The target was acyl carrier protein from Gammaproteobacteria.

Target sequence: MQSIEEKLQSIFSDYTEQDIELVANAQSLDEIGIDSLSIVEIIFDIEEAFDIKIPDESVLQKQGYSFSNYRDILTLVSDLVKQEHENV

Starting nanobody (numbered sequentially, not by an antibody scheme): QLQLVESGGGLVQAGGSMRLSCAASGSARRYVDGWHRQAPGKQRELVAAIGHRRTRYDDSVKGRFTISRDNTKNTVYLQMNSLKVEDTAVYYCARLELSPKGPRRYWGQGTQVTVSS

In silico complex, binder last:
């Protein structure tokens, strides 16, 4: 069974050549060479891999989520996946 | 600013084909476009998507539907073959972009596809 973090790491590896520790510790995605255009592709890959919908930025801000770095995205994805499982 | 306009829907017999078009009015350098559909009483579901590097399909349409994009016309297409009655739905074009505040998804108004037996 592949964990949420392992799946997310696999997705990010298509968009950056940096080691996973550098990815996980970067304070912004541009520090690891991920530009805004690549982020759009990453969002779609996440939605497909986890069968979830990433909310629009206004919803994210209302709910108190950030979308600035890898750890922000991991937190968001983890919560969304948990919500989907609880609604089964 | 960005507008998505679907066209090409209508009535078709089962086993037939139809092509949907979605013209975008904005200028964007990178985005993911997709087609979703919503049947009466059902939730909207992803049908197909096309990004910079790959295309994706819902399992129910694989081998029957093809998504494509013409960047010179800023238009995305959905070719639907071997249509079934269960494909009847309103089909929506969508585009996902990244705004300065985060992700933003834009939708067209939808086009009805009705497959009769």
């Amino acid at each position: 069974m592949q964990s949420i973090e392992e799946k997310l790491q696999s997705i990010f590896s298509d968009y950056t050549e940096q080691d996973i520790e550098l990815v996980a510790n970067a304070q912004s995605l541009d520090e690891i060479g991920i530009d805004s255009l690549s982020i759009v592709e990453i969002i779609f890959d996440i939605e497909e891999a986890f069968d979830i919908k990433i909310p629009d930025e206004s919803v994210l801000q209302k709910q108190g989520y950030s979308f600035s770095n890898y750890r922000d995205i991991l937190t968001l994805v983890s919560d969304l996946v948990k919500q989907e499982h609880e609604n089964v | 600013q960005l507008q998505l306009v679907e066209s090409g829907g209508g009535l078709v017999q089962a086993g037939g084909s139809m092509r949907l078009s979605c013209a975008a009015s904005g200028s964007a350098r990178r985005y993911v476009d997709g087609w979703h559909r919503q049947a009466p009483g059902k939730q909207r579901e992803l049908v197909a998507a096309i990004g910079h590097r790959r295309t994706r399909y819902d399992d129910s349409v694989k081998g029957r539907f093809t998504i494509s994009r013409d960047n010179t016309k800023n238009t995305v297409y959905l070719q639907m073959n071997s249509l079934k009655v269960e494909d009847t739905a309103v089909y929506y074009c969508a585009r996902l972009e990244l705004s300065p505040k985060g992700p933003r998804r834009y939708w067209g108004q939808g086009t009805q596809v009705t497959v009769s037996s």

All structures and binding outcomes here were predicted by computation, and none was measured.

The first step, Arg53Asn/Arg56Tyr in CDR2, left predicted binding about where it was. Arg53 had hydrogen bonded to the backbone of target Asp14, while Arg56 had lain against target Phe44 and formed salt bridges with Asp45 and Glu48. In the variant, Asn53 had no lasting partner and Tyr56 rested on target Val40. The nanobody also docked differently, so the tie did not show that the arginines were dispensable in the original arrangement. The starting design remained the current lead.

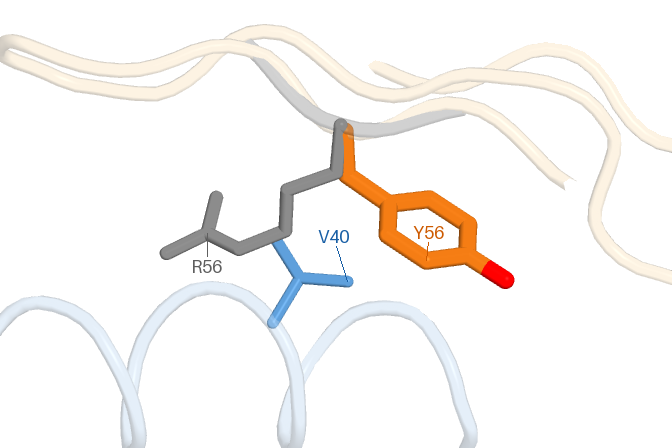
Arg56Tyr near target Val40, with the old binder laid onto the new pose; the old side chain is gray, the new one orange and target residues blue. Only one of the repeated predictions is pictured each time, with dashes for its possible hydrogen bonds; the text counts only contacts that most of the models share.

The Arg56Asn variant showed poorer predicted binding and was dropped. It could not be placed reliably on the target, so there were no new contacts to inspect. Asparagine is short and neutral, and it probably could replace neither arginine's reach across target Phe44 nor its charge pairing with Asp45 and Glu48.

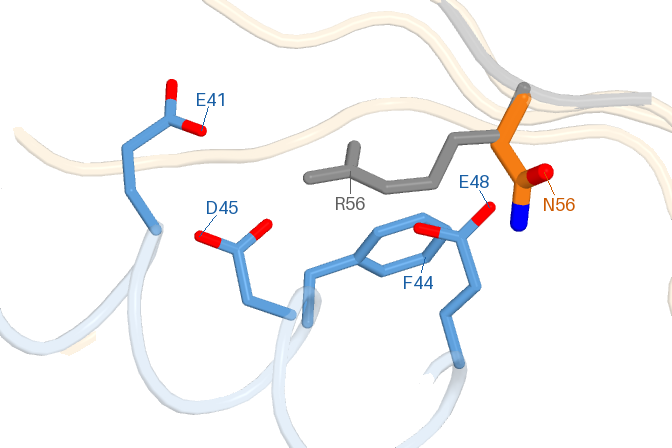
Arg56Asn laid onto the earlier design's pose, with target Glu41, Phe44, Asp45 and Glu48.

With Arg105Asn installed in CDR3, the nanobody was predicted to be an inferior binder. Arg105 had made a salt bridge to target Glu47 and a hydrogen bond from its own backbone to target Asp56. The variant gave no trustworthy docking, but losing a positive charge beside these acids was a plausible cause.

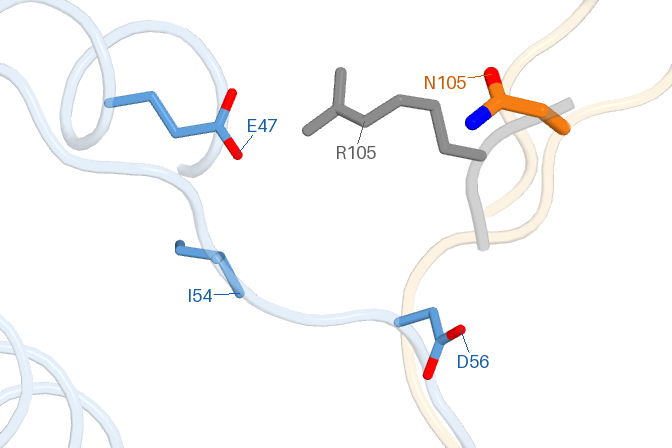
Arg105Asn beside target Glu47, Ile54 and Asp56.

The binder bearing Arg105Leu underperformed the current lead in the prediction, and its placement was also uncertain. Leucine keeps some of arginine's aliphatic bulk but cannot pair with target Glu47. Since both a polar and a hydrophobic replacement fell short, charge or reach seemed to matter here, and Arg105 stayed.

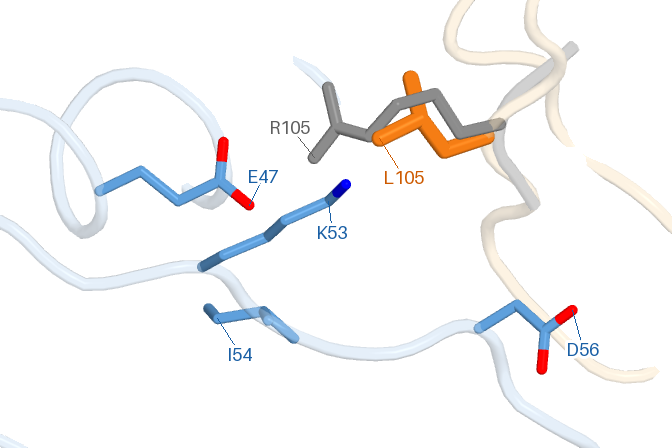
Arg105Leu with target Glu47, Lys53, Ile54 and Asp56.

Ser99Gly, in CDR3, improved predicted binding. Residue 99 only grazed target Glu57 as either serine or glycine, and the changes appeared in its neighbors. Binder Leu98 gained contact with target Phe67, and the backbone of binder Lys101 hydrogen bonded to Glu57, while binder Pro103 stopped leaning on that glutamate. Glycine allows backbone angles that serine disfavors, which may have let the loop settle more closely. This variant became the current lead.

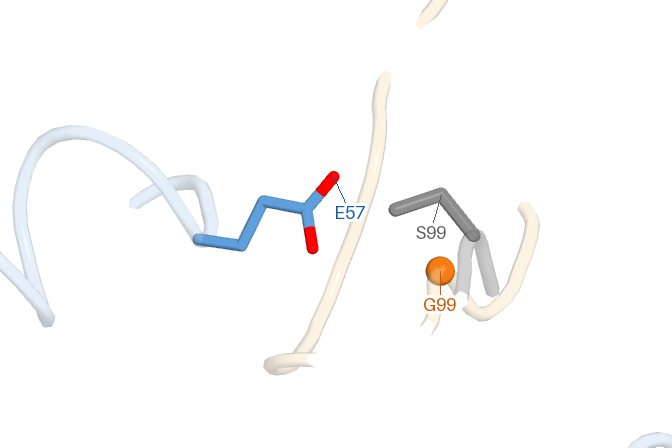
Ser99Gly next to target Glu57.

The Arg29Leu/Leu96Thr variant showed better computed binding. In CDR1, Arg29 had just brushed target Leu37, and Leu29 made no consistent contact. In CDR3, Leu96 had sat on target Val40 and Ile43, whereas the smaller Thr96 sat on Val40 and Phe44. Elsewhere, the backbone of binder Arg44 gained a hydrogen bond to target Lys53, binder Arg53 came to rest on target Glu41, and binder Arg56 bonded to the Glu41 backbone. Less bulk at 96 may have let this target helix seat better, though neither mutation was tested alone. Both were carried forward.

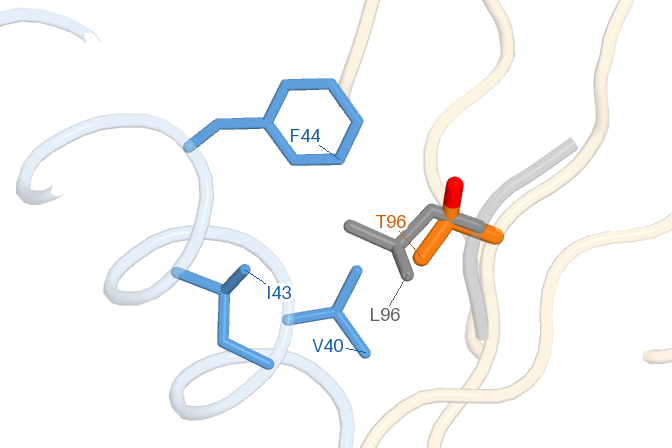
Leu96Thr against target Val40, Ile43 and Phe44.

With Pro103Met in CDR3, the nanobody was modelled as a far inferior binder. Pro103 had nestled against target Ile43 and Ile54 and shared a backbone-to-backbone hydrogen bond with Glu57. Met103 touched target Phe67 instead, and the whole binder shifted. Binder Asp33, His52 and Arg54 picked up contacts with target Val40, Asp35 and Glu41, respectively, but binder Val32 lost its hold on Val40, Glu41 and Phe44. Proline's compact, rigid ring had probably helped keep the loop in register, and it was retained.

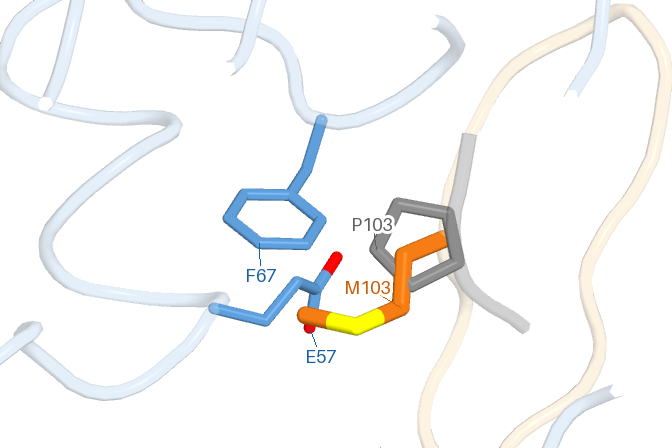
Pro103Met with target Glu57 and Phe67, the old binder laid onto the new pose.

The binder bearing Arg56His/Leu98Phe fell far below the current lead in predicted binding and was discarded. Arg56 had formed salt bridges with target Glu41 and Asp45, bonded to the Glu41 backbone and covered Phe44. Leu98 had fitted among target Ser36, Ile39 and Phe67. No dependable complex emerged for the variant. Histidine is shorter than arginine and mostly neutral, and phenylalanine may have been too large for leucine's spot, but the damage could not be assigned to either one.

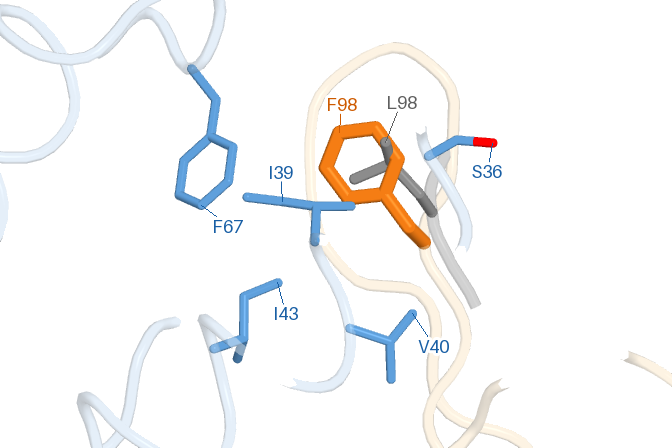
Leu98Phe among target Ser36, Ile39, Val40, Ile43 and Phe67.

Arg105Asn, now made in the updated lead, again impaired predicted binding, and this time the contacts could be read. Arg105 had formed salt bridges with target Glu47 and Asp56 and hydrogen bonded to the Ile54 backbone. Asn105 kept the bond from its own backbone to Asp56 and made another through its side chain, but the salt bridges and the Ile54 bond were gone. Binder Arg44 also let go of target Lys53. A neutral hydrogen bond was apparently a poor trade for charge pairing, so the arginine stayed.

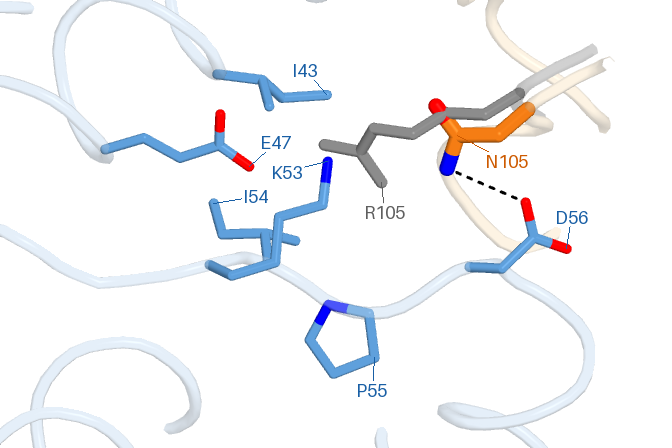
Arg105Asn with target Ile43, Glu47, Lys53, Ile54, Pro55 and Asp56.

The Lys101Glu/Arg105Thr variant showed much poorer modelled binding and was set aside. Lys101 had lain along target Glu57. Glu101 kept the backbone hydrogen bond to that residue and touched target Gln61, but it brought like charges close together. Thr105 hydrogen bonded to target Asp56 without replacing the salt bridges. Binder Arg44 lost its bond to target Lys53, and binder Arg56 lost its links to target Glu41. The drop was larger than with Arg105Asn, which fitted added repulsion from Glu101, although this step did not separate the two mutations.

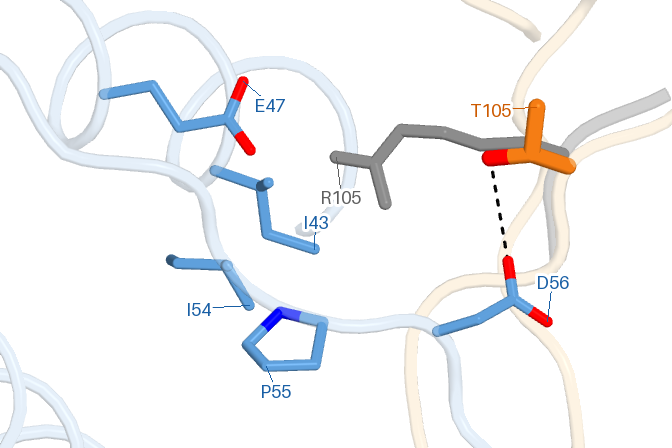
Arg105Thr with target Ile43, Glu47, Ile54, Pro55 and Asp56.

With Tyr31Arg installed in CDR1, the nanobody was predicted to be a superior binder. Both side chains merely skimmed target Leu37, and the only changes elsewhere were that binder Pro103 and Arg105 lost their contacts with target Ile54. The contacts therefore did not explain the gain. Longer-range attraction between the added positive charge and this acidic target was one possibility. The mutation joined the current lead.

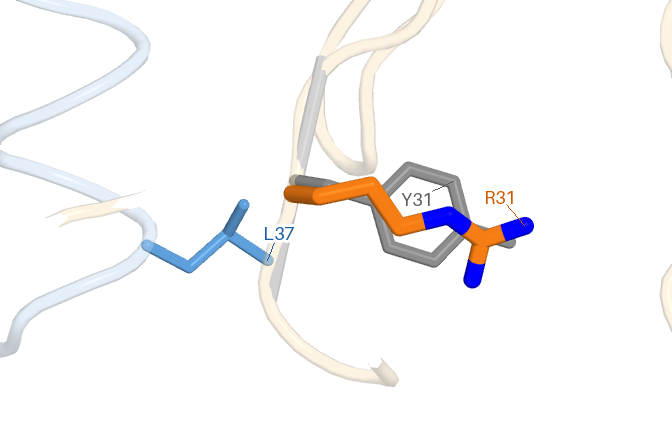
Tyr31Arg near target Leu37.

The binder bearing Lys101Arg performed about like the current lead in the prediction. Arg101 preserved the backbone hydrogen bond to target Glu57, while its side chain lay against Gln61 instead of Glu57. Binder Pro103 regained contact with target Ile54. With the charge and backbone bond conserved, either basic residue seemed acceptable, and Lys101 was left in place.

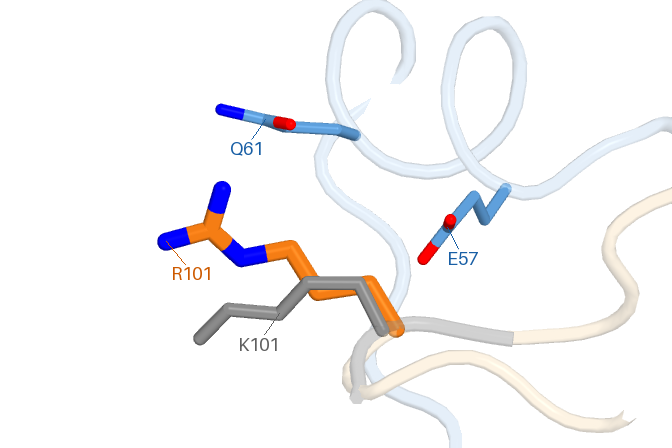
Lys101Arg beside target Glu57 and Gln61.

Ala49Gly, in CDR2, weakened predicted binding and was not kept. The alanine methyl group had pressed against target Phe44, and glycine had no stable contact with the target. Binder Arg30 also traded its hydrogen bond to target Ser36 for contact with Leu37. The simplest reading was that even one methyl group helped enclose the Phe44 ring, though extra backbone flexibility could have contributed.

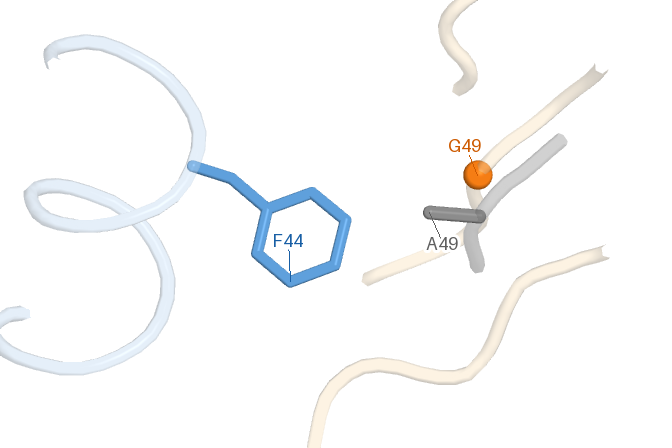
Ala49Gly facing target Phe44.

The Pro103His variant showed far poorer computed binding and was rejected. In the current lead, Pro103 lay against target Ile43 and Phe67 and kept its backbone pairing with Glu57. The variant could not be docked with any certainty. A larger, polar ring probably suited that hydrophobic patch badly, and it also removed proline's restraint on the loop.

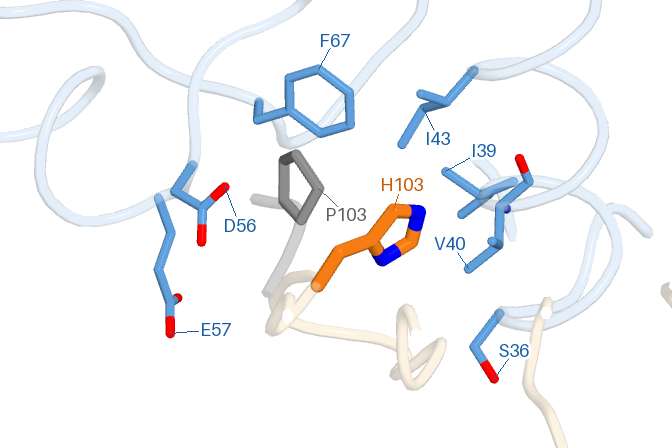
Pro103His laid onto the earlier design's pose, with target Ser36, Ile39, Val40, Ile43, Asp56, Glu57 and Phe67.

With Gly102Asn in CDR3, the nanobody came out as a much weaker predicted binder. Gly102 had made only glancing contact with target Glu57, Leu60 and Phe67, yet the variant had no reliable placement. There may have been no room for a side chain, or the turn before binder Pro103 may have needed glycine's backbone freedom. Light contact did not make this position free to vary, and the glycine stayed.

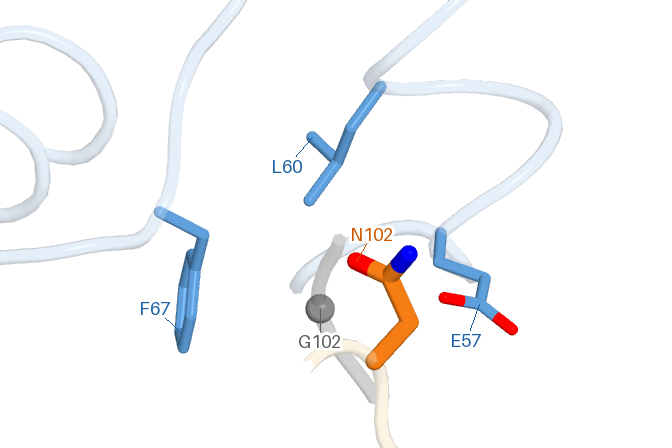
Gly102Asn laid onto the earlier design's pose, with target Glu57, Leu60 and Phe67.

The binder bearing Pro103Ile underperformed the current lead in modelled binding. Ile103 kept the contact with target Ile43 and the backbone pairing with Glu57, but it touched Ile54 in place of Phe67. The backbone of binder Gly102 gained a hydrogen bond to Glu57. Preserving so much of the arrangement may be why isoleucine cost less than methionine or histidine had. All three lost to proline, which suggested that its ring shape mattered beyond hydrophobicity, and the lead was unchanged.

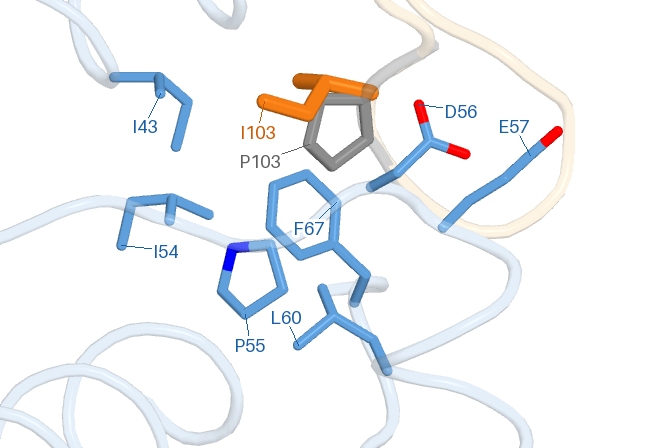
Pro103Ile among target Ile43, Ile54, Pro55, Asp56, Glu57, Leu60 and Phe67.

Thr96Phe impaired predicted binding and was not adopted. Phe96 retained threonine's contacts with target Val40 and Phe44 and added Ile43, while binder Arg105 regained its hydrogen bond to the target Ile54 backbone. These added contacts did not account for the decline. Leucine had also reached Ile43 in the weaker, earlier designs, so a large residue here may have crowded the helix.

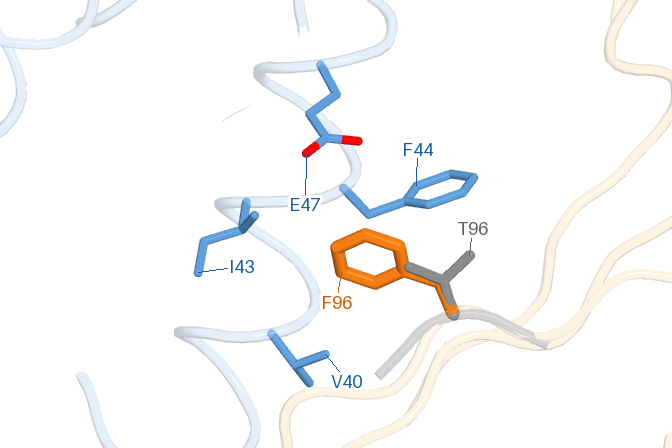
Thr96Phe with target Val40, Ile43, Phe44 and Glu47, the old binder laid onto the new pose.

The best design of the series carried Arg29Leu/Tyr31Arg/Leu96Thr/Ser99Gly. It ranked far above the start in predicted binding, and its interface was modelled with moderate confidence.

Final sequence: QLQLVESGGGLVQAGGSMRLSCAASGSALRRVDGWHRQAPGKQRELVAAIGHRRTRYDDSVKGRFTISRDNTKNTVYLQMNSLKVEDTAVYYCARTELGPKGPRRYWGQGTQVTVSS

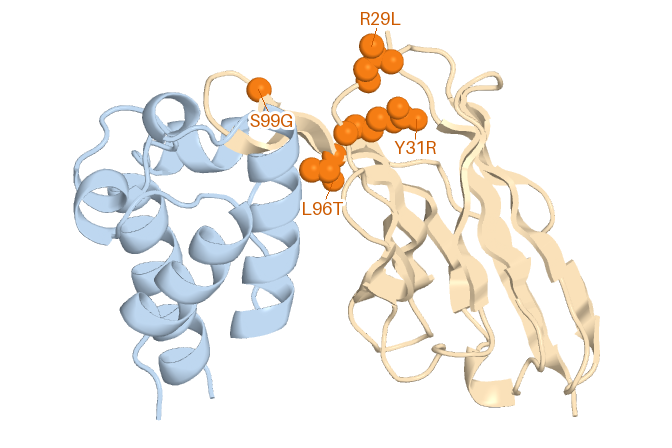
The whole final complex, with the target pale blue, the binder pale orange and the side chains that differ from the start as orange spheres.

Overall, the predictions favored modestly sized side chains over the target's hydrophobic face. Binder Val32, Leu46, Ala49 and Thr96 gathered around target Phe44, with Val32 and Thr96 also covering Val40. Binder Leu98 met target Ser36, Ile39 and Phe67, and binder Pro103 met Ile43 and Phe67. CDR3 did best with glycines at 99 and 102 and proline at 103, which probably shaped the loop for its backbone hydrogen bonds to target Asp56 and Glu57.

Around that core, the predictions favored long, positive side chains. Binder Arg54 and Arg56 paired with target Asp45, Arg56 also with Glu41, Arg104 with Glu57, and Arg105 with Glu47. The evidence was strongest at 105 and more mixed at 56, while 54 and 104 were never varied. Lysine or arginine served at 101, and arginine beat tyrosine at 31. The changes to avoid, by these predictions, were neutral residues at 105, asparagine at 56 or 102, glycine at 49, phenylalanine at 96, replacement of Pro103 and probably an acid at 101.